Side-chain replacements in a nanobody against an HTH HARE-type domain protein

The surface covered by this nanobody consisted of one face of a helix and several nearby loops, on an HTH HARE-type domain-containing protein from a Verrucomicrobiota bacterium. Every structure and outcome here was computed, and no affinity was measured.

Target: MTKEELIFKKSELQRQIGALKQKVEAIDRVLEMLAEDGPTAASTGRYTKMSVANAIVDFLSRTPGEFMHVSGIAAALKLGGIKSKSPNFTTIVSSTCNRLATGKKQKLVRGKQAGPKTFAFAVPERLDRKE

Starting nanobody: EVQLVESGGGVVQPGGSLRLSCVASRIDYTFKQVAWYRQTPGNQRDWLATITSYGSTYYADSVKGRFTVSRDNAKNTVYLQMNSLRPEDTALYYCRDTRNNYWGQGTLVTVSS

Computed backbone of the complex, before any changes:
């Protein structure tokens, strides 16, 4: 194995570690939500009757201003019981998030990573202005 | 409770750099997701940059490529490195723990010749 091949393999493994960290982050947020809700409905498929758009906003609204990568959002919706047979569910979530962030009634804020083009999204928080 | 404290603000010439710091008052406090904001008089606080508990970073378009957010968990500190500063970056800069909604008092950055 050449030096160049080892460098490439290392960078690929680093990309994989980054993706896994984002999934763990999403799982931790879901676990925190389950603990807040107690032994009730949160574990029984909160998103089974929601559209993808409504589920995204519901999930992110629990922590206003907190960004999460689209792969983490997709994983959280699946854990919450969202019904989709598409093998491309993360792509559906991504396109939905972008629409919600760029329309007239912007429900999401889009964040860009430093480095490879990827996107994360948050629900805008209410900030103090004046009393 | 927990207080956040920003530092590192000051006066700098256009094209200059500053590094802001954000610390928590409790040594056992662990930041979750931390975001930086800035505010000019009469306007809302604008989101600039976020760093997650696992180290992923996200930026608003207006600062991408110029600002870098980072964290040092051993020092319980989050940083905002600001480069290529412009007069339009003059503002009061805040850090926020977004999960717990803790804010700092702000640190003033003035960019002028």
């Amino acid at each position: 194995m050449t030096k160049e091949e080892l460098i490439f393999k290392k960078s690929e493994l680093q990309r994989q570690i980054g993706a896994l960290k984002q999934k763990v982050e999403a799982i931790d947020r879901v676990l925190e939500m389950l603990a807040e809700d107690g032994p009730t409905a949160a574990s029984t498929g909160r998103y089974t009757k929601m559209s993808v758009a409504n589920a995204i906003v519901d999930f992110l609204s629990r922590t206003p201003g907190e960004f999460m990568h689209v792969s983490g959002i997709a994983a959280a919706l699946k854990l919450g019981g969202i019904k989709s047979k598409s093998p491309n569910f993360t792509t559906i979530v991504s396109s939905t998030c972008n629409r919600l962030a760029t329309g007239k009634k912007q429900k999401l804020v889009r964040g860009k990573q430093a480095g490879p083009k990827t996107f994360a999204f948050a629900v805008p928080e209410r900030l103090d202005r004046k009393e | 409770e927990v207080q956040l404290v920003e530092s590192g603000g000051g006066v700098v010439q256009p094209g200059g750099s500053l590094r802001l710091s954000c610390v928590a008052s409790r040594i056992d406090y662990t930041f979750k997701q931390v975001a930086w904001y800035r505010q000019t008089p009469g306007n809302q606080r604008d989101w600039l940059a976020t760093i997650t508990s696992y180290g992923s970073t996200y930026y608003a378009d207006s600062v991408k490529g110029r600002f870098t957010v980072s964290r040092d968990n051993a020092k319980n500190t989050v940083y905002l490195q600001m480069n290529s500063l412009r007069p339009e970056d003059t503002a009061l800069y805040y850090c926020r723990d977004t999960r717990n909604n803790y804010w700092g008092q702000g640190t003033l950055v003035t960019v002028s010749s």

Numbering is sequential along each chain, with no antibody scheme. Each mutant was built on, and compared with, the best design so far, called the baseline. The starting design had no reliable docking pose.

Binding was evaluated for R99D in CDR3, which was predicted to hurt it. The replacement reversed a charge, but neither version docked convincingly, so contacts offered no explanation.

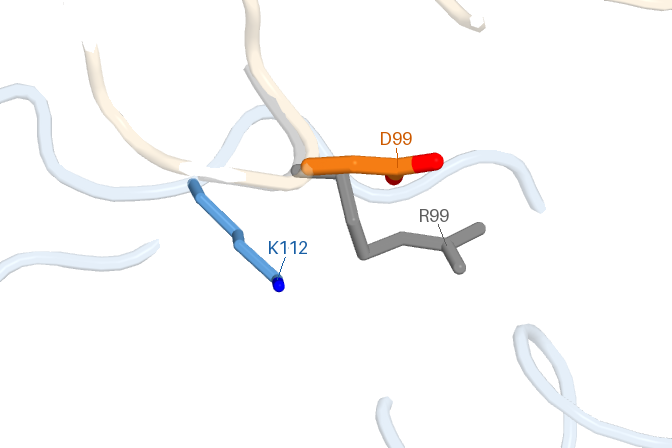
R99D near target Lys112, with the old binder laid onto the new pose (old side chain gray, new one orange, target residues blue). Each close-up shows one of several predicted models, with close polar atoms joined by dashes; the text follows the consensus of the predictions, so the two can differ.

T52N in CDR2 was probably a neutral change for modelled binding. One small polar residue replaced another, the pose stayed uncertain, and the starting design remained the baseline.

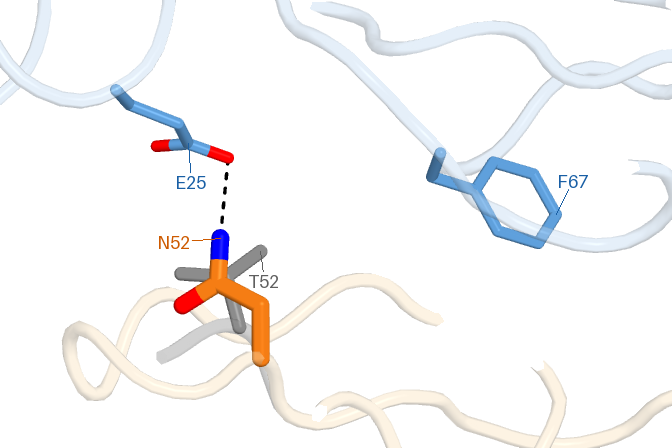
T52N with target Glu25 and Phe67.

The predicted binding call for Y59W in CDR2 was a large gain. A well-defined pose appeared, with Trp59 lying against target Lys112, Gln113 and Ala114 and forming a backbone-to-backbone hydrogen bond with Lys112. The broader indole ring may have covered this loop better than tyrosine, steadying the main-chain pairing. This mutant became the baseline.

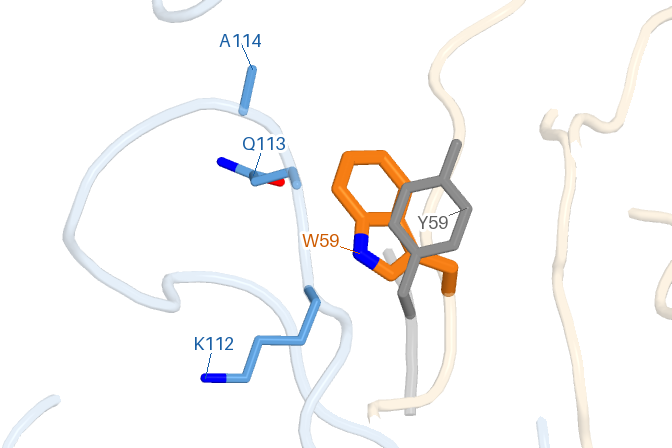
Y59W with target Lys112, Gln113 and Ala114.

S56Y in CDR2 neither helped nor hurt predicted binding appreciably. Ser56 had only grazed target Gln22 and Glu25. Tyr56 packed against Lys21 and Gln22 and hydrogen-bonded to the Gly18 backbone, while the binder's Tyr54 gained a backbone hydrogen bond to Glu25. The added contacts brought no clear benefit, and Ser56 stayed.

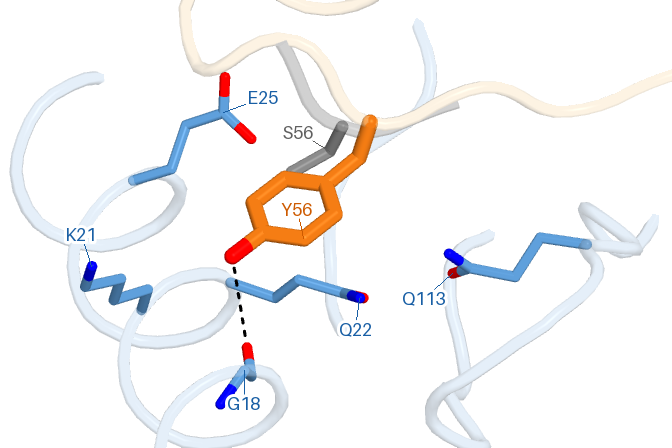
S56Y with target Gly18, Lys21, Gln22, Glu25 and Gln113.

T50I in CDR2 with R99P probably made a much worse binder, as the modelled pose became unreliable. Thr50 had rested on target Phe67. Arg99 had formed salt bridges with Glu32 and Glu66, despite lying against the like-charged Arg29. Proline cannot make those bridges and restricts the backbone, but either replacement could have been responsible.

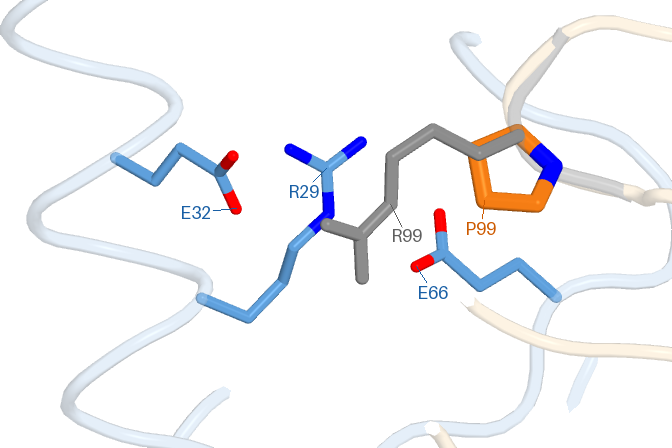
R99P laid onto the earlier design's pose, with target Arg29, Glu32 and Glu66.

The computed call for T50L alone was a large loss. Where Thr50 had touched target Phe67, leucine left no dependable pose. A hydrophobic residue might seem a natural partner for a phenyl ring, but this spot may need threonine's compact shape or its hydroxyl.

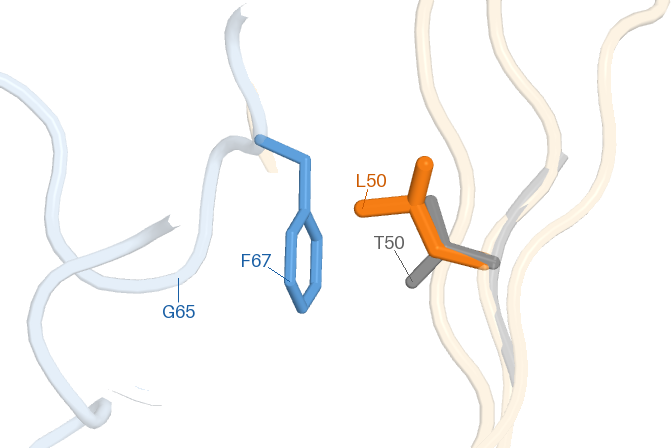
T50L laid onto the earlier design's pose, with target Gly65 and Phe67.

When T52S was evaluated, it helped predicted binding. Thr52 had both packed against and hydrogen-bonded to target Glu25, and Ser52 kept only the hydrogen bond. Removing the methyl group perhaps let the hydroxyl approach the carboxylate more comfortably. Ser52 joined Trp59 in the baseline.

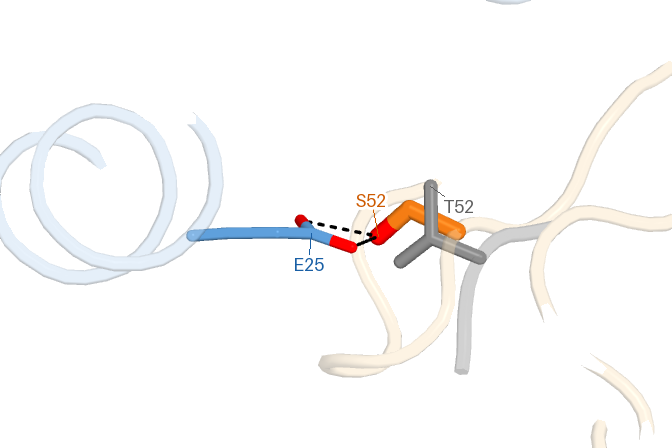
T52S with target Glu25.

S52R with Y58F, both in CDR2, was probably much worse for binding, with no trustworthy pose in the model. Ser52 had bonded to target Glu25, and Tyr58 had packed against Gln22, Phe67, Gly111 and Ala120. Arginine may have been too long despite its complementary charge, or the tyrosine hydroxyl may have been missed. The pair could not separate these possibilities.

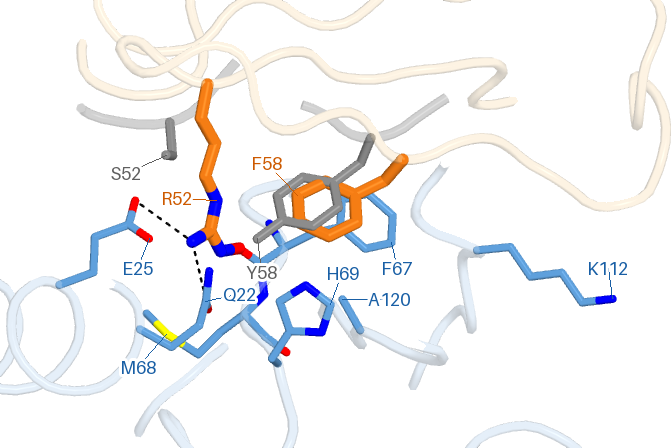
S52R and Y58F with target residues including Gln22, Glu25, Phe67 and Ala120.

The predicted call for S53K in CDR2 was a loss. Ser53 had hydrogen-bonded through its backbone to target Glu25, whereas Lys53 formed a salt bridge with Glu32. Exposed ion pairs often contribute little, and this one apparently did not repay the lost bond.

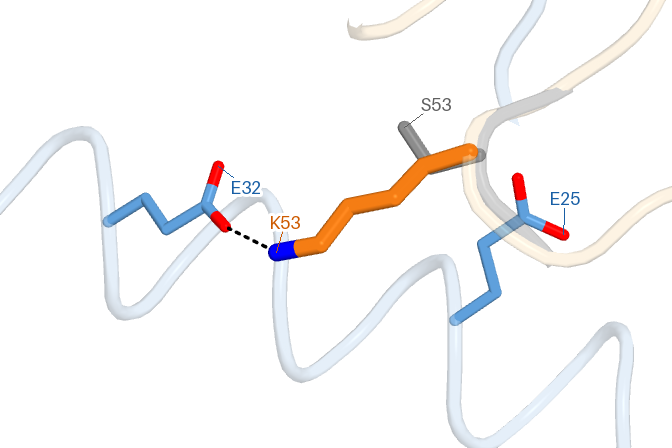
S53K with target Glu25 and Glu32.

Y54K in CDR2 with R96Y in CDR3 badly hurt predicted binding and left the docking uncertain. Tyr54 had packed on target Val24 and Glu25, with a hydrogen bond to Asp28 and another from its backbone to Glu25. Arg96 had bonded to the Pro64 backbone and formed a salt bridge with Glu125. A packing ring and an ion pair went together, so neither could be singled out.

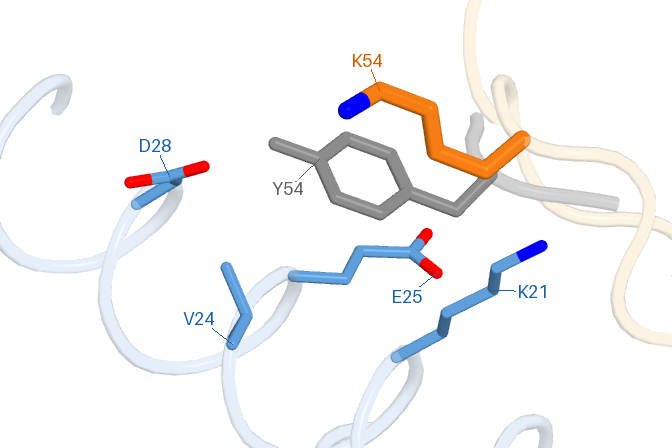
Y54K with target Lys21, Val24, Glu25 and Asp28.

S56A was probably neutral for computed binding. Alanine touched target Gln22 just as serine had. Together with the tyrosine result, this suggested a tolerant position whose hydroxyl mattered little. The baseline kept serine.

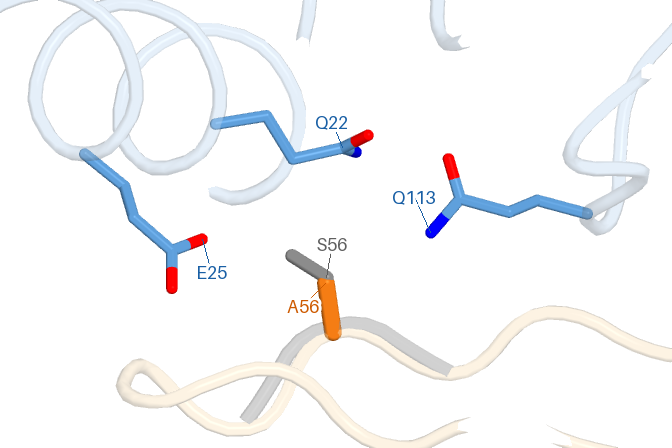
S56A with target Gln22, Glu25 and Gln113.

For T50V with S52N, the predicted call was a large loss. Val50 still touched target Phe67 and Asn52 still bonded to Glu25, but contacts shifted elsewhere. The binder lost the packing of Gln33 on Phe67 and of Arg45 on Leu127, along with the Ser53 backbone bond to Glu25. It gained a Gln33 bond to the Gly65 backbone, Trp47 packing on Gly111 and a Tyr54 backbone bond to Lys21. This suggested a less favorable seating, attributable to either replacement or both.

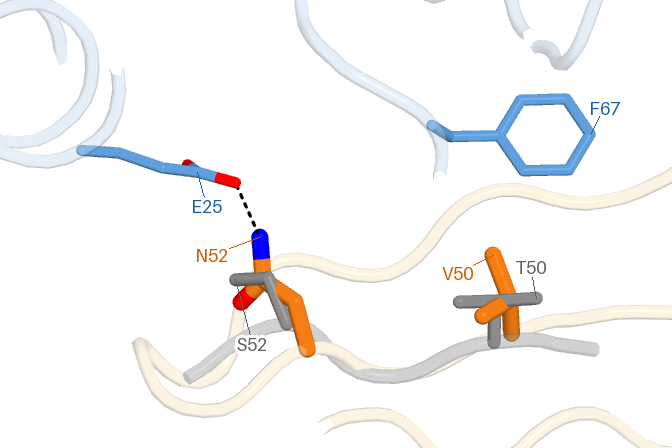
T50V and S52N with target Glu25 and Phe67.

Binding was evaluated for T98S with N100Y in CDR3, and the pair was predicted to help. Thr98 had packed on target Gly65 and Glu66, while Ser98 touched only Glu66. Neither Asn100 nor Tyr100 made a persistent target contact. The contacts did not explain the gain, and neither replacement could take the credit alone. Both entered the baseline.

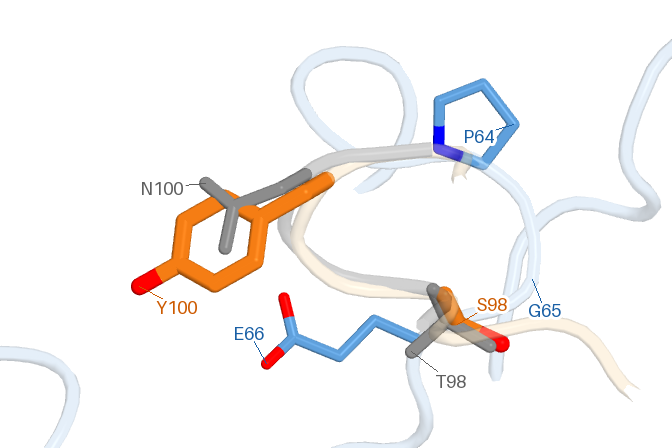
T98S and N100Y with target Pro64, Gly65 and Glu66.

R99Y probably gave a far worse binder, with no reliable modelled pose. Arg99 had packed against target Arg29 and Glu66 and paired with Glu32 and Glu66. Tyrosine removed any repulsion from Arg29 but also both salt bridges. Like the aspartate and proline mutants, this was consistent with a need for positive charge here.

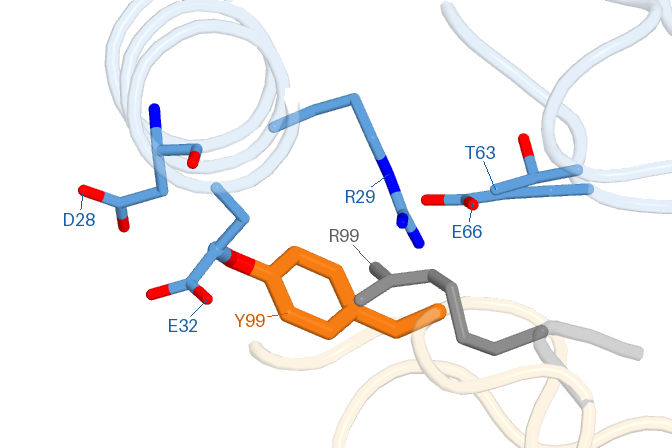
R99Y with target Asp28, Arg29, Glu32, Thr63 and Glu66.

The computed call for S53N with Y54S was a large loss, and the pose became uncertain. Both original residues had made backbone bonds to target Glu25, and Tyr54 had also packed on the helix and bonded to Asp28. Serine could hardly match that reach, although Asn53 may have contributed too.

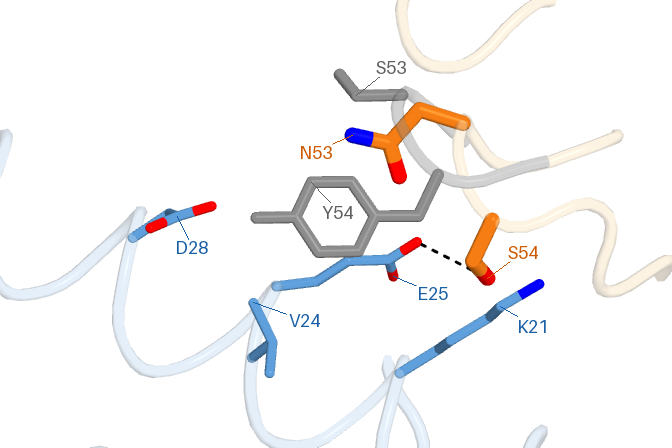
S53N and Y54S with target Lys21, Val24, Glu25 and Asp28.

Y58H hurt predicted binding severely. Tyr58 had hydrogen-bonded to target Gln22 and packed against Phe67, Gly111, Gln113 and Ala120. His58 kept only Phe67 and Gly111, and the binder's neighboring Thr57 lost its backbone bond to Gln113. The smaller ring was apparently too short to link the helix and loops.

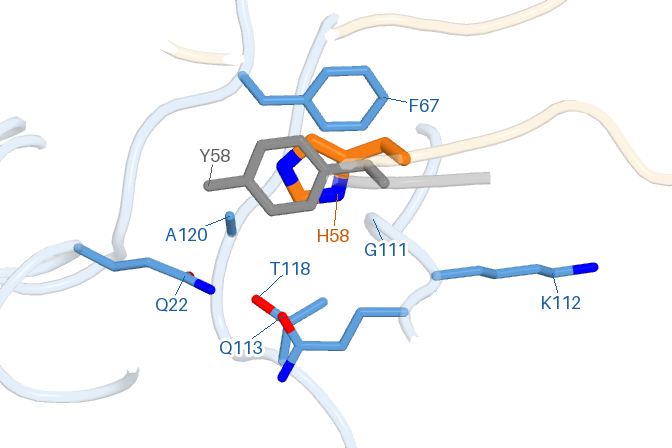
Y58H with target residues including Gln22, Phe67, Gly111, Gln113 and Ala120.

The best design overall carried T52S, Y59W, T98S and N100Y. It had a confidently modelled interface and was predicted to bind far better than the start.

Final nanobody: EVQLVESGGGVVQPGGSLRLSCVASRIDYTFKQVAWYRQTPGNQRDWLATISSYGSTYWADSVKGRFTVSRDNAKNTVYLQMNSLRPEDTALYYCRDSRYNYWGQGTLVTVSS

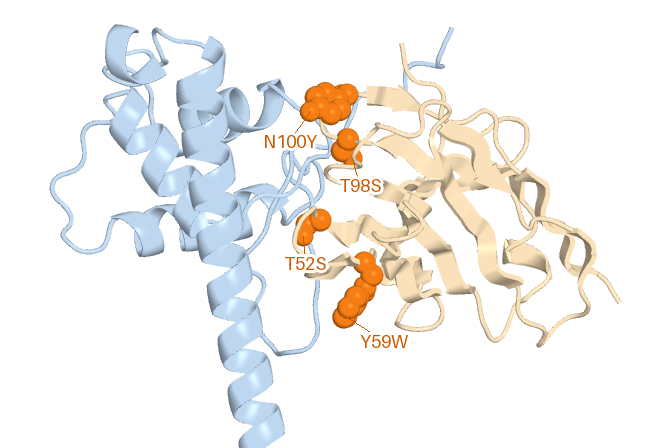
The final complex, with the target pale blue, the binder pale orange and side chains that differ from the start as orange spheres.

The predictions favored a binder that spanned the helix and loops mainly through CDR2: Trp59 along target Lys112 to Ala114, Tyr58 reaching from Gln22 to Phe67, and Thr50 against Phe67. Around target Glu25 they favored small serines at binder positions 52 and 53, with Tyr54 reaching Asp28. In CDR3, they favored the long, positive Arg99 between target Glu32 and Glu66, and Ser98 and Tyr100 as a pair. Binder Arg96 and Tyr54 were only replaced alongside other residues, so their individual importance was less certain, while position 56 accepted both small and large side chains. The replacements to avoid, according to the models, were aliphatic residues at 50, lysine at 53, a shorter ring at 58 and anything tried that removed the positive charge at 99.